Mutating a nanobody against a bacterial CIA30 family protein

The target, a CIA30 family protein from bacteria: MGGVSRETVALATIDGRRCVRLTGEVSLENNGGFIQMALDLNREGLLDASAYNGLRLLVRGNGEEYNVHLRTPDTVRPWQSYRASFSAPDEWQEVRLPFAEFQPYRLDTPLDVSRLRRLGLVAIGRPFQADLCVAEVSLY

The starting nanobody, numbered sequentially along the chain rather than by an antibody scheme: QVQLVETGGGLVQPGGSLRLSCTASGFGSIMLYMTWYRQAPGKQRELVAVIGLVTPETNYTDSVRGRFTISRDNTKNMVYLQMNSLKPEDTAVYYCNVSGSRSWGQGTQVTVSS

Predicted structure:
Amino acid sequence: MGGVSRETVALATIDGRRCVRLTGEVSLENNGGFIQMALDLNREGLLDASAYNGLRLLVRGNGEEYNVHLRTPDTVRPWQSYRASFSAPDEWQEVRLPFAEFQPYRLDTPLDVSRLRRLGLVAIGRPFQADLCVAEVSLY
Amino acid sequence: QVQLVETGGGLVQPGGSLRLSCTASGFGSIMLYMTWYRQAPGKQRELVAVIGLVTPETNYTDSVRGRFTISRDNTKNMVYLQMNSLKPEDTAVYYCNVSGSRSWGQGTQVTVSS
Repeated sequence: MGGVSRETVALATIDGRRCVRLTGEVSLENNGGFIQMALDLNREGLLDASAYNGLRLLVRGNGEEYNVHLRTPDTVRPWQSYRASFSAPDEWQEVRLPFAEFQPYRLDTPLDVSRLRRLGLVAIGRPFQADLCVAEVSLY
Repeated sequence: QVQLVETGGGLVQPGGSLRLSCTASGFGSIMLYMTWYRQAPGKQRELVAVIGLVTPETNYTDSVRGRFTISRDNTKNMVYLQMNSLKPEDTAVYYCNVSGSRSWGQGTQVTVSS
């Protein structure tokens, strides 16, 4: 079953900071289950981030490693993305991910930061309990 | 930077209704949730309602629960506040905000005649 990983995405307030919280159990059954929260980066089209160096996140987690997946019109298949990882400690921390650190997964087209469509904060790759709070996502 | 434009305010009788709109646009911040705040003369800005943009979860301050409804347009970066059964105590400048952004719009004045 492709949906054996179970997720909850909800608004929360943690230490007085409003955020979106992703929780759930990641399972590798059915060839690599994952859980995520996904964002359209521009509801009226594509986001042109060519004037910026990367993503800035304000996060709090449970000490696990998480991924950011970026999608563009070049990621035509569901499993294609551009990926970078970060660790999320159990205290609020700023994480910076330069666009240059995003690696293409299952495609050869370089990341076109002028045409960003979606961003996923993803728990994937191993069985674990995800608990990730995101208060801010911005460009730097 | 996020740019915020609030519209839809006006003068209304007690018991009346208004619908506020918030358009958010801009560079540099990704929208996780949107909030409505209000500020009456001589008072601090207070939370009114919040809606998640990742998940359509809503919440309200107690004084407006059951009377106000926050909603969003899934095809545009627009969020609405439907205000019913308005009271003189609802008189304020209403502001929207995106994910705790430090940028603010000009707000929209709501006046409930007493």

All structures and outcomes below are computed predictions, and none has been tested in the laboratory.

With the starting nanobody as the baseline, what does the mutation Y33W in its CDR1 do?

Prediction: Predicted affinity rises. The binder's tyrosine rests against target L11 and R18. Tryptophan keeps those contacts and extends to C19, V20 and A135, so its broader ring probably covers more of these target strands. Elsewhere, the backbone of binder N74 gains a hydrogen bond to target R43. This variant becomes the baseline.

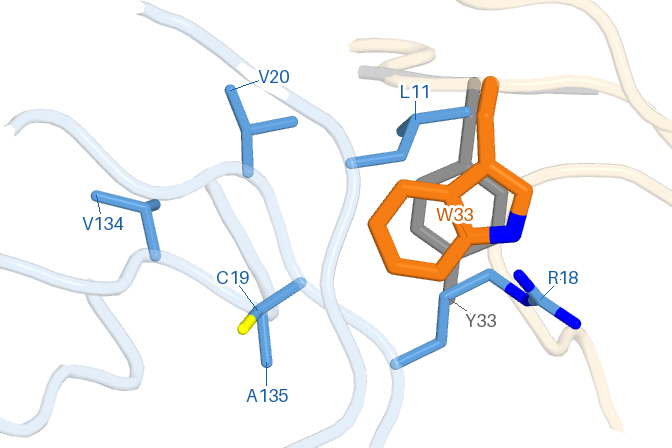
Y33W beside target L11, R18, C19, V20, V134 and A135, with the old side chain in gray, the new one in orange and target residues in blue. Here and below, any dashes link polar atoms that lie close in one sampled model; the text follows the consensus of the predictions, so the two can differ.

What happens with L32Q, one position earlier in CDR1?

Prediction: There is a large fall in predicted affinity. Binder L32 lies against target L39 and the strand from V134 to V137, a mostly nonpolar surface. With glutamine, the nanobody cannot be placed reliably on the target, so there are no new contacts to inspect. A likely reason is that a polar amide is costly to bury where leucine fits. The baseline keeps L32.

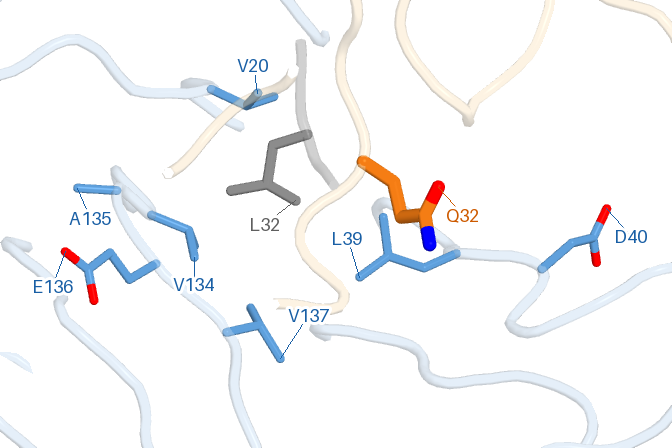
L32Q with target V20, L39, D40 and V134 to V137.

How does L32R/L53I, which changes both CDR1 and CDR2, compare with the baseline?

Prediction: Predicted affinity decreases sharply. No dependable binding arrangement emerges. Arginine brings a long, charged side chain to the place where leucine meets target L39, V134 and V137, while binder L53 has no consistent target contact in this baseline. Given L32Q, position 32 is the likelier cause, but the two mutations are not separated here. Neither is kept.

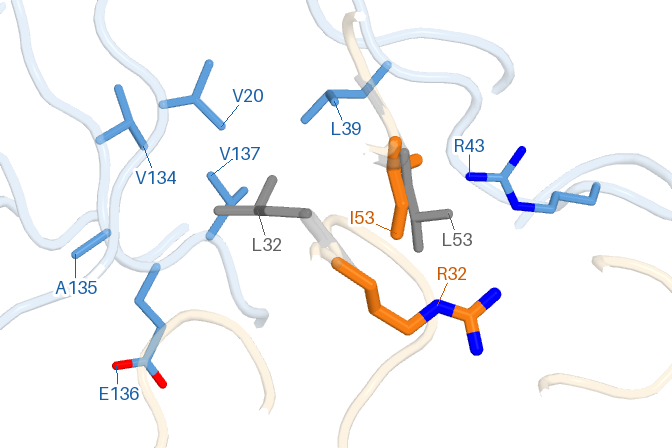
L32R/L53I with target V20, L39, R43 and V134 to V137.

What comes of adding a side chain in CDR1 with G28V?

Prediction: Predicted affinity stays about the same. The backbone of binder G28 forms a hydrogen bond with the backbone of target L139. Valine preserves this bond and adds contact with target Y52. A bond between backbones needs no particular side chain, which may explain the tolerance, but the added contact brings no evident benefit. The baseline retains glycine.

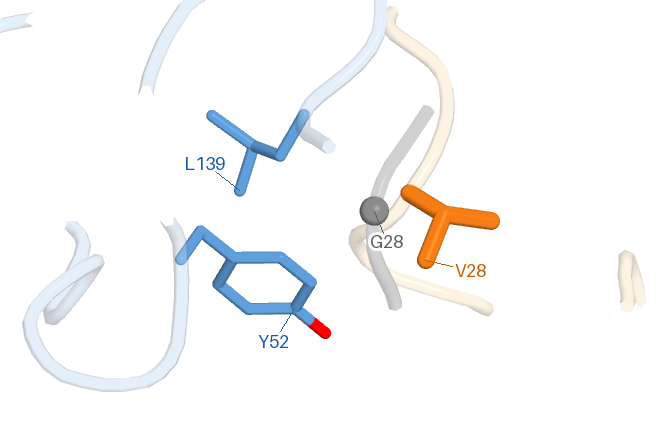
G28V with target Y52 and L139.

What is the effect of L32F/E57R, in CDR1 and CDR2?

Prediction: Predicted affinity falls steeply. The modelled complex is too uncertain to show new contacts. Phenylalanine is nonpolar, but its rigid ring may not fit the space leucine fills by target L39 and V137. Meanwhile, arginine reverses the charge of binder E57, which lies against target A10 and L11 and hydrogen-bonds to the L11 backbone. Either mutation or both could be responsible, and the baseline is unchanged.

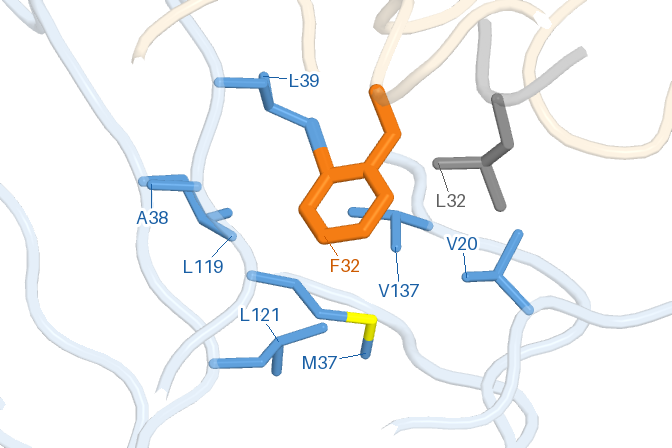
L32F with target V20, M37, A38, L39, L119, L121 and V137.

How does the nanobody fare with G100N in CDR3?

Prediction: The mutation increases predicted affinity. Binder G100 has no lasting contact with the target, whereas asparagine forms a hydrogen bond to the backbone of target A135. Its amide appears to have the reach and polarity to satisfy a backbone group that glycine leaves unused. The baseline now carries Y33W/G100N.

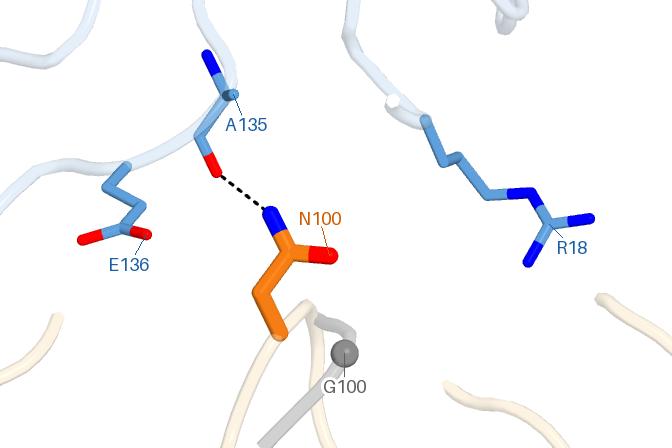
G100N with target R18, A135 and E136.

What does M31P do in CDR1?

Prediction: Predicted affinity decreases. Neither methionine nor proline contacts the target consistently. Elsewhere, binder V50 gains contact with target L11 and binder V54 with target M37, while binder T55 loses target A10. These shifts do not clearly explain the result. Proline restricts the backbone and might disturb the placement of its neighbors, binder I30 and L32. M31 stays.

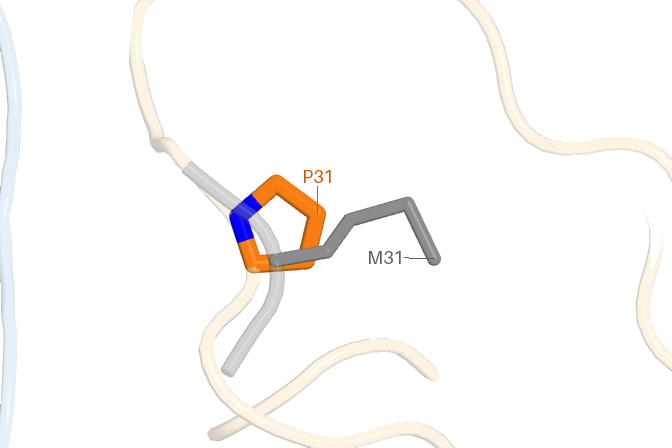
M31P, with no target residue near enough to be drawn.

What follows from I30T, also in CDR1?

Prediction: Predicted affinity falls a long way. Binder I30 nestles against target L39, L41 and V137, and its backbone hydrogen-bonds with that of V137. The threonine variant has no trustworthy placement on the target. Threonine is branched like isoleucine, but it is smaller and carries a hydroxyl, so it probably fills this nonpolar site poorly. The baseline keeps I30.

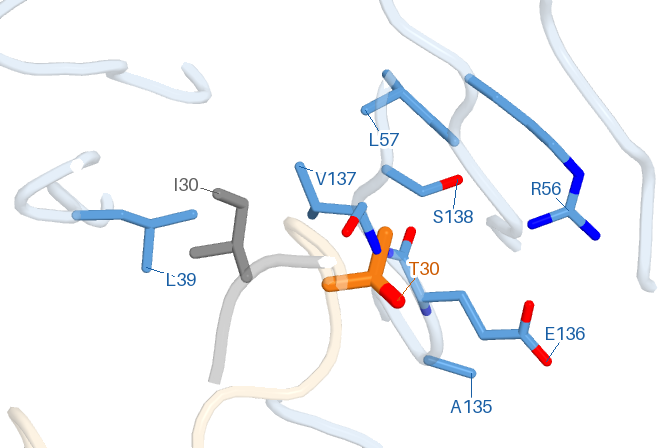
I30T, with the variant overlaid on the earlier design's pose, beside target L39, R56, L57 and A135 to S138.

And if that side chain is removed altogether, with I30G?

Prediction: The decrease in predicted affinity is large. The nanobody adopts a different pose, in which G30 only grazes target A38 and L39. Isoleucine's contacts with target L41 and V137 are gone, along with the backbone hydrogen bond. This suggests that the side chain helps hold CDR1 in place against the target strand. The variant is discarded.

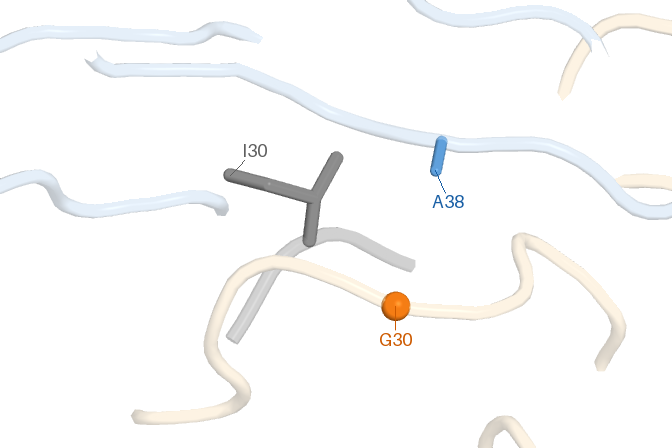
I30G near target A38, with the earlier binder overlaid on the variant's pose.

What does I30A/V54W, a smaller residue in CDR1 with a larger one in CDR2, bring?

Prediction: Predicted affinity falls heavily. Binder A30 keeps its contact and backbone bond with target V137 but loses L39 and L41. Binder V54 touches target V20 and L39, and tryptophan adds M37, A38 and L121. However, binder G28 loses its backbone bond with target L139, and binder L32 trades target V137 for A135. The wider CDR2 contact seems not to compensate for a loosened CDR1, although neither mutation is tested alone. Both are dropped.

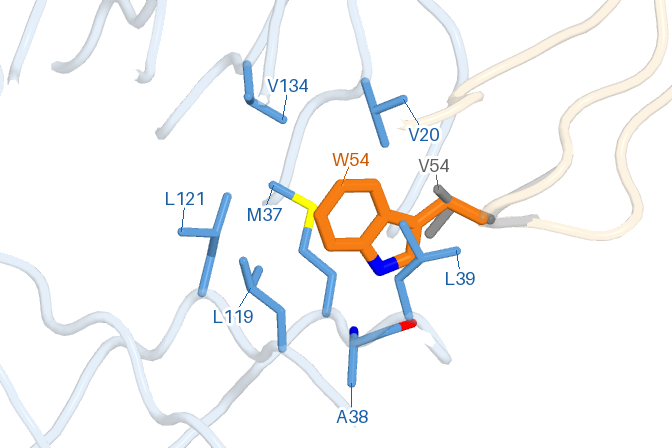
V54W with target V20, M37, A38, L39, L119, L121 and V134.

Where does L32G/L53V, in CDR1 and CDR2, leave the design?

Prediction: Again predicted affinity decreases greatly. In the current baseline, binder L32 sits against target L39 and V137, and the backbone of binder L53 hydrogen-bonds to target R43. The variant yields no reliable complex. Glycine presumably leaves leucine's space empty, in keeping with the other replacements at position 32, though L53V may contribute. The baseline stands.

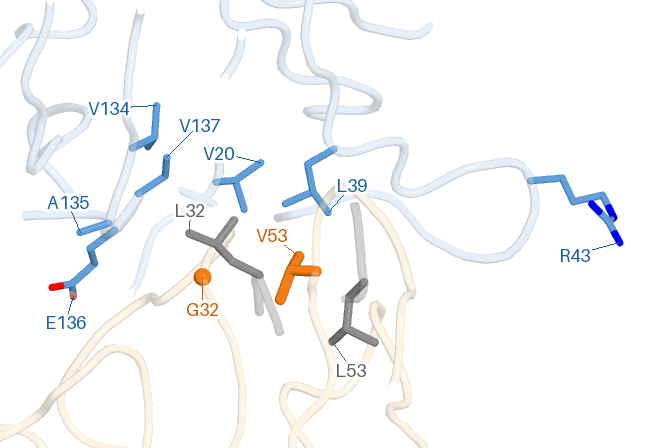
L32G/L53V with target V20, L39, R43 and V134 to V137.

What about I30A/V54F, which pairs alanine with a different aromatic residue?

Prediction: A steep decrease in predicted affinity results. Binder A30 keeps target L39 and V137, including the backbone bond, but loses L41. Binder F54 adds target V9 and M37 to valine's V20 and L39. As before, binder G28 loses its bond with target L139 and binder L32 shifts from target V137 to A135; binder T55 also loses target A10. The shared I30A is a natural suspect, but a bulky ring at position 54 could also displace the loops. Neither mutation is carried forward.

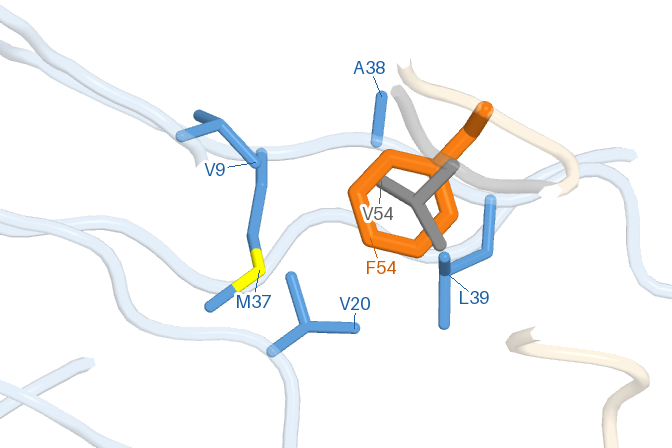
V54F with target V9, V20, M37, A38 and L39.

How does W33F/V54I, in CDR1 and CDR2, compare?

Prediction: Predicted affinity increases. Binder F33 retains tryptophan's contacts with target L11, R18, C19 and V20, giving up A135. Binder I54 keeps target L39, leaves V20 and reaches V9 and M37. Elsewhere, binder F27 gains contact with target L47 and Y52, and binder N77 hydrogen-bonds to target N42. The two nonpolar side chains may fit this surface better together, but the gain cannot be assigned to either one. Both join N100 in the baseline.

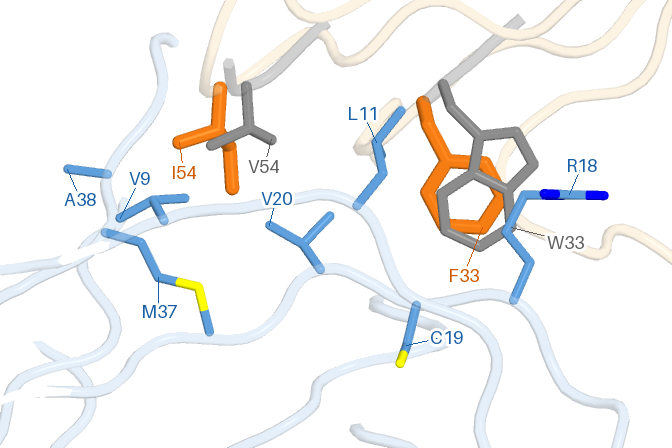
W33F/V54I with target V9, L11, R18, C19, V20, M37 and A38.

What happens when CDR3 takes a shorter polar residue, with N100S?

Prediction: Predicted affinity falls. In this baseline, binder N100 hydrogen-bonds to the backbones of target R18 and A135 and rests against E136. Serine keeps only the R18 bond, probably because its short hydroxyl side chain cannot bridge the two strands. Binder F27, L32 and I54 also lose contact with target L47, L39 and V9, respectively. N100 is retained.

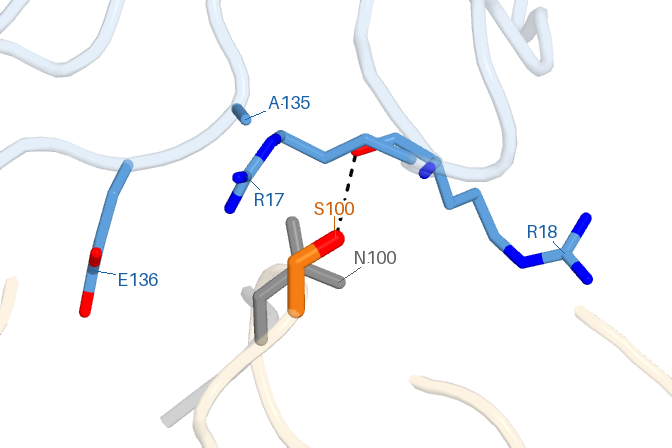
N100S with target R17, R18, A135 and E136.

What is the result of S29I/P56N, in CDR1 and CDR2?

Prediction: The pair raises predicted affinity. Binder position 29 only brushes target V137 and S138, whether serine or isoleucine, and position 56 has no persistent contact before or after. Binder F27 even loses target Y52, and binder N77 loses its hydrogen bonds to target N42 and the R43 backbone. The contacts do not explain the gain, and neither mutation can be credited alone. This variant becomes the baseline.

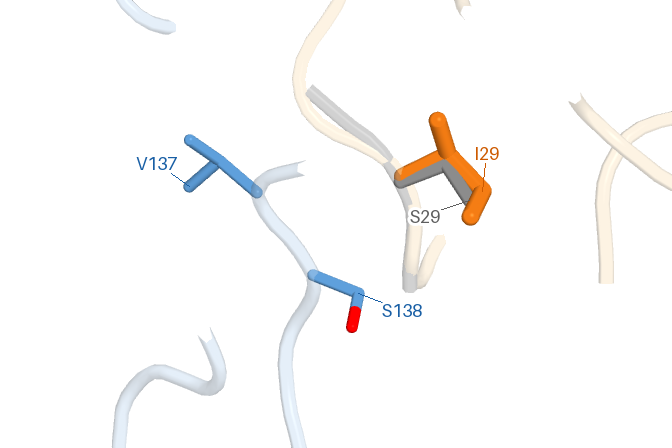
S29I with target V137 and S138.

The best design overall is this last baseline, S29I/Y33F/V54I/P56N/G100N relative to the start. Its predicted affinity is far higher than that of the starting nanobody, and its interface is modelled with confidence.

Its sequence: QVQLVETGGGLVQPGGSLRLSCTASGFGIIMLFMTWYRQAPGKQRELVAVIGLITNETNYTDSVRGRFTISRDNTKNMVYLQMNSLKPEDTAVYYCNVSNSRSWGQGTQVTVSS

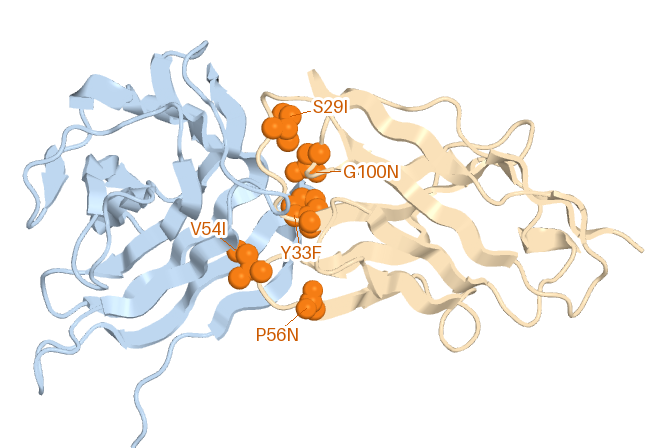
The whole final complex, with the target in pale blue, the binder in pale orange and the side chains that differ from the start as orange spheres.

For this target, the predictions favor a CDR1 that lies along the strand from V134 to L139, with backbone hydrogen bonds from binder G28 to target L139 and from binder I30 to target V137. They favor branched, nonpolar side chains there: I30 against target L41 and V137, and L32 against target V134, E136 and V137. Binder position 33 suits a large aromatic residue without tyrosine's hydroxyl, covering target L11 and R18 to V20. At position 54, isoleucine accompanies the best design and meets target V9, M37 and L39.

The favored polar contacts reach the target's backbone: asparagine at binder position 100 bridges R18 and A135, and binder E57 bonds to L11. Framework residues add hydrogen bonds, binder Y37 to target R18 and binder N74 to target R43, although binder R72 remains near the like-charged R43.

The predictions argue against smaller or polar residues at position 30, glutamine at 32, proline at 31 and serine in place of N100. Arginine, phenylalanine or glycine at 32, arginine at 57 and aromatic rings at 54 also call for caution, though each appears only alongside another mutation. Extra contacts alone do not guarantee higher predicted affinity, and the variants that fare best all preserve I30 and L32.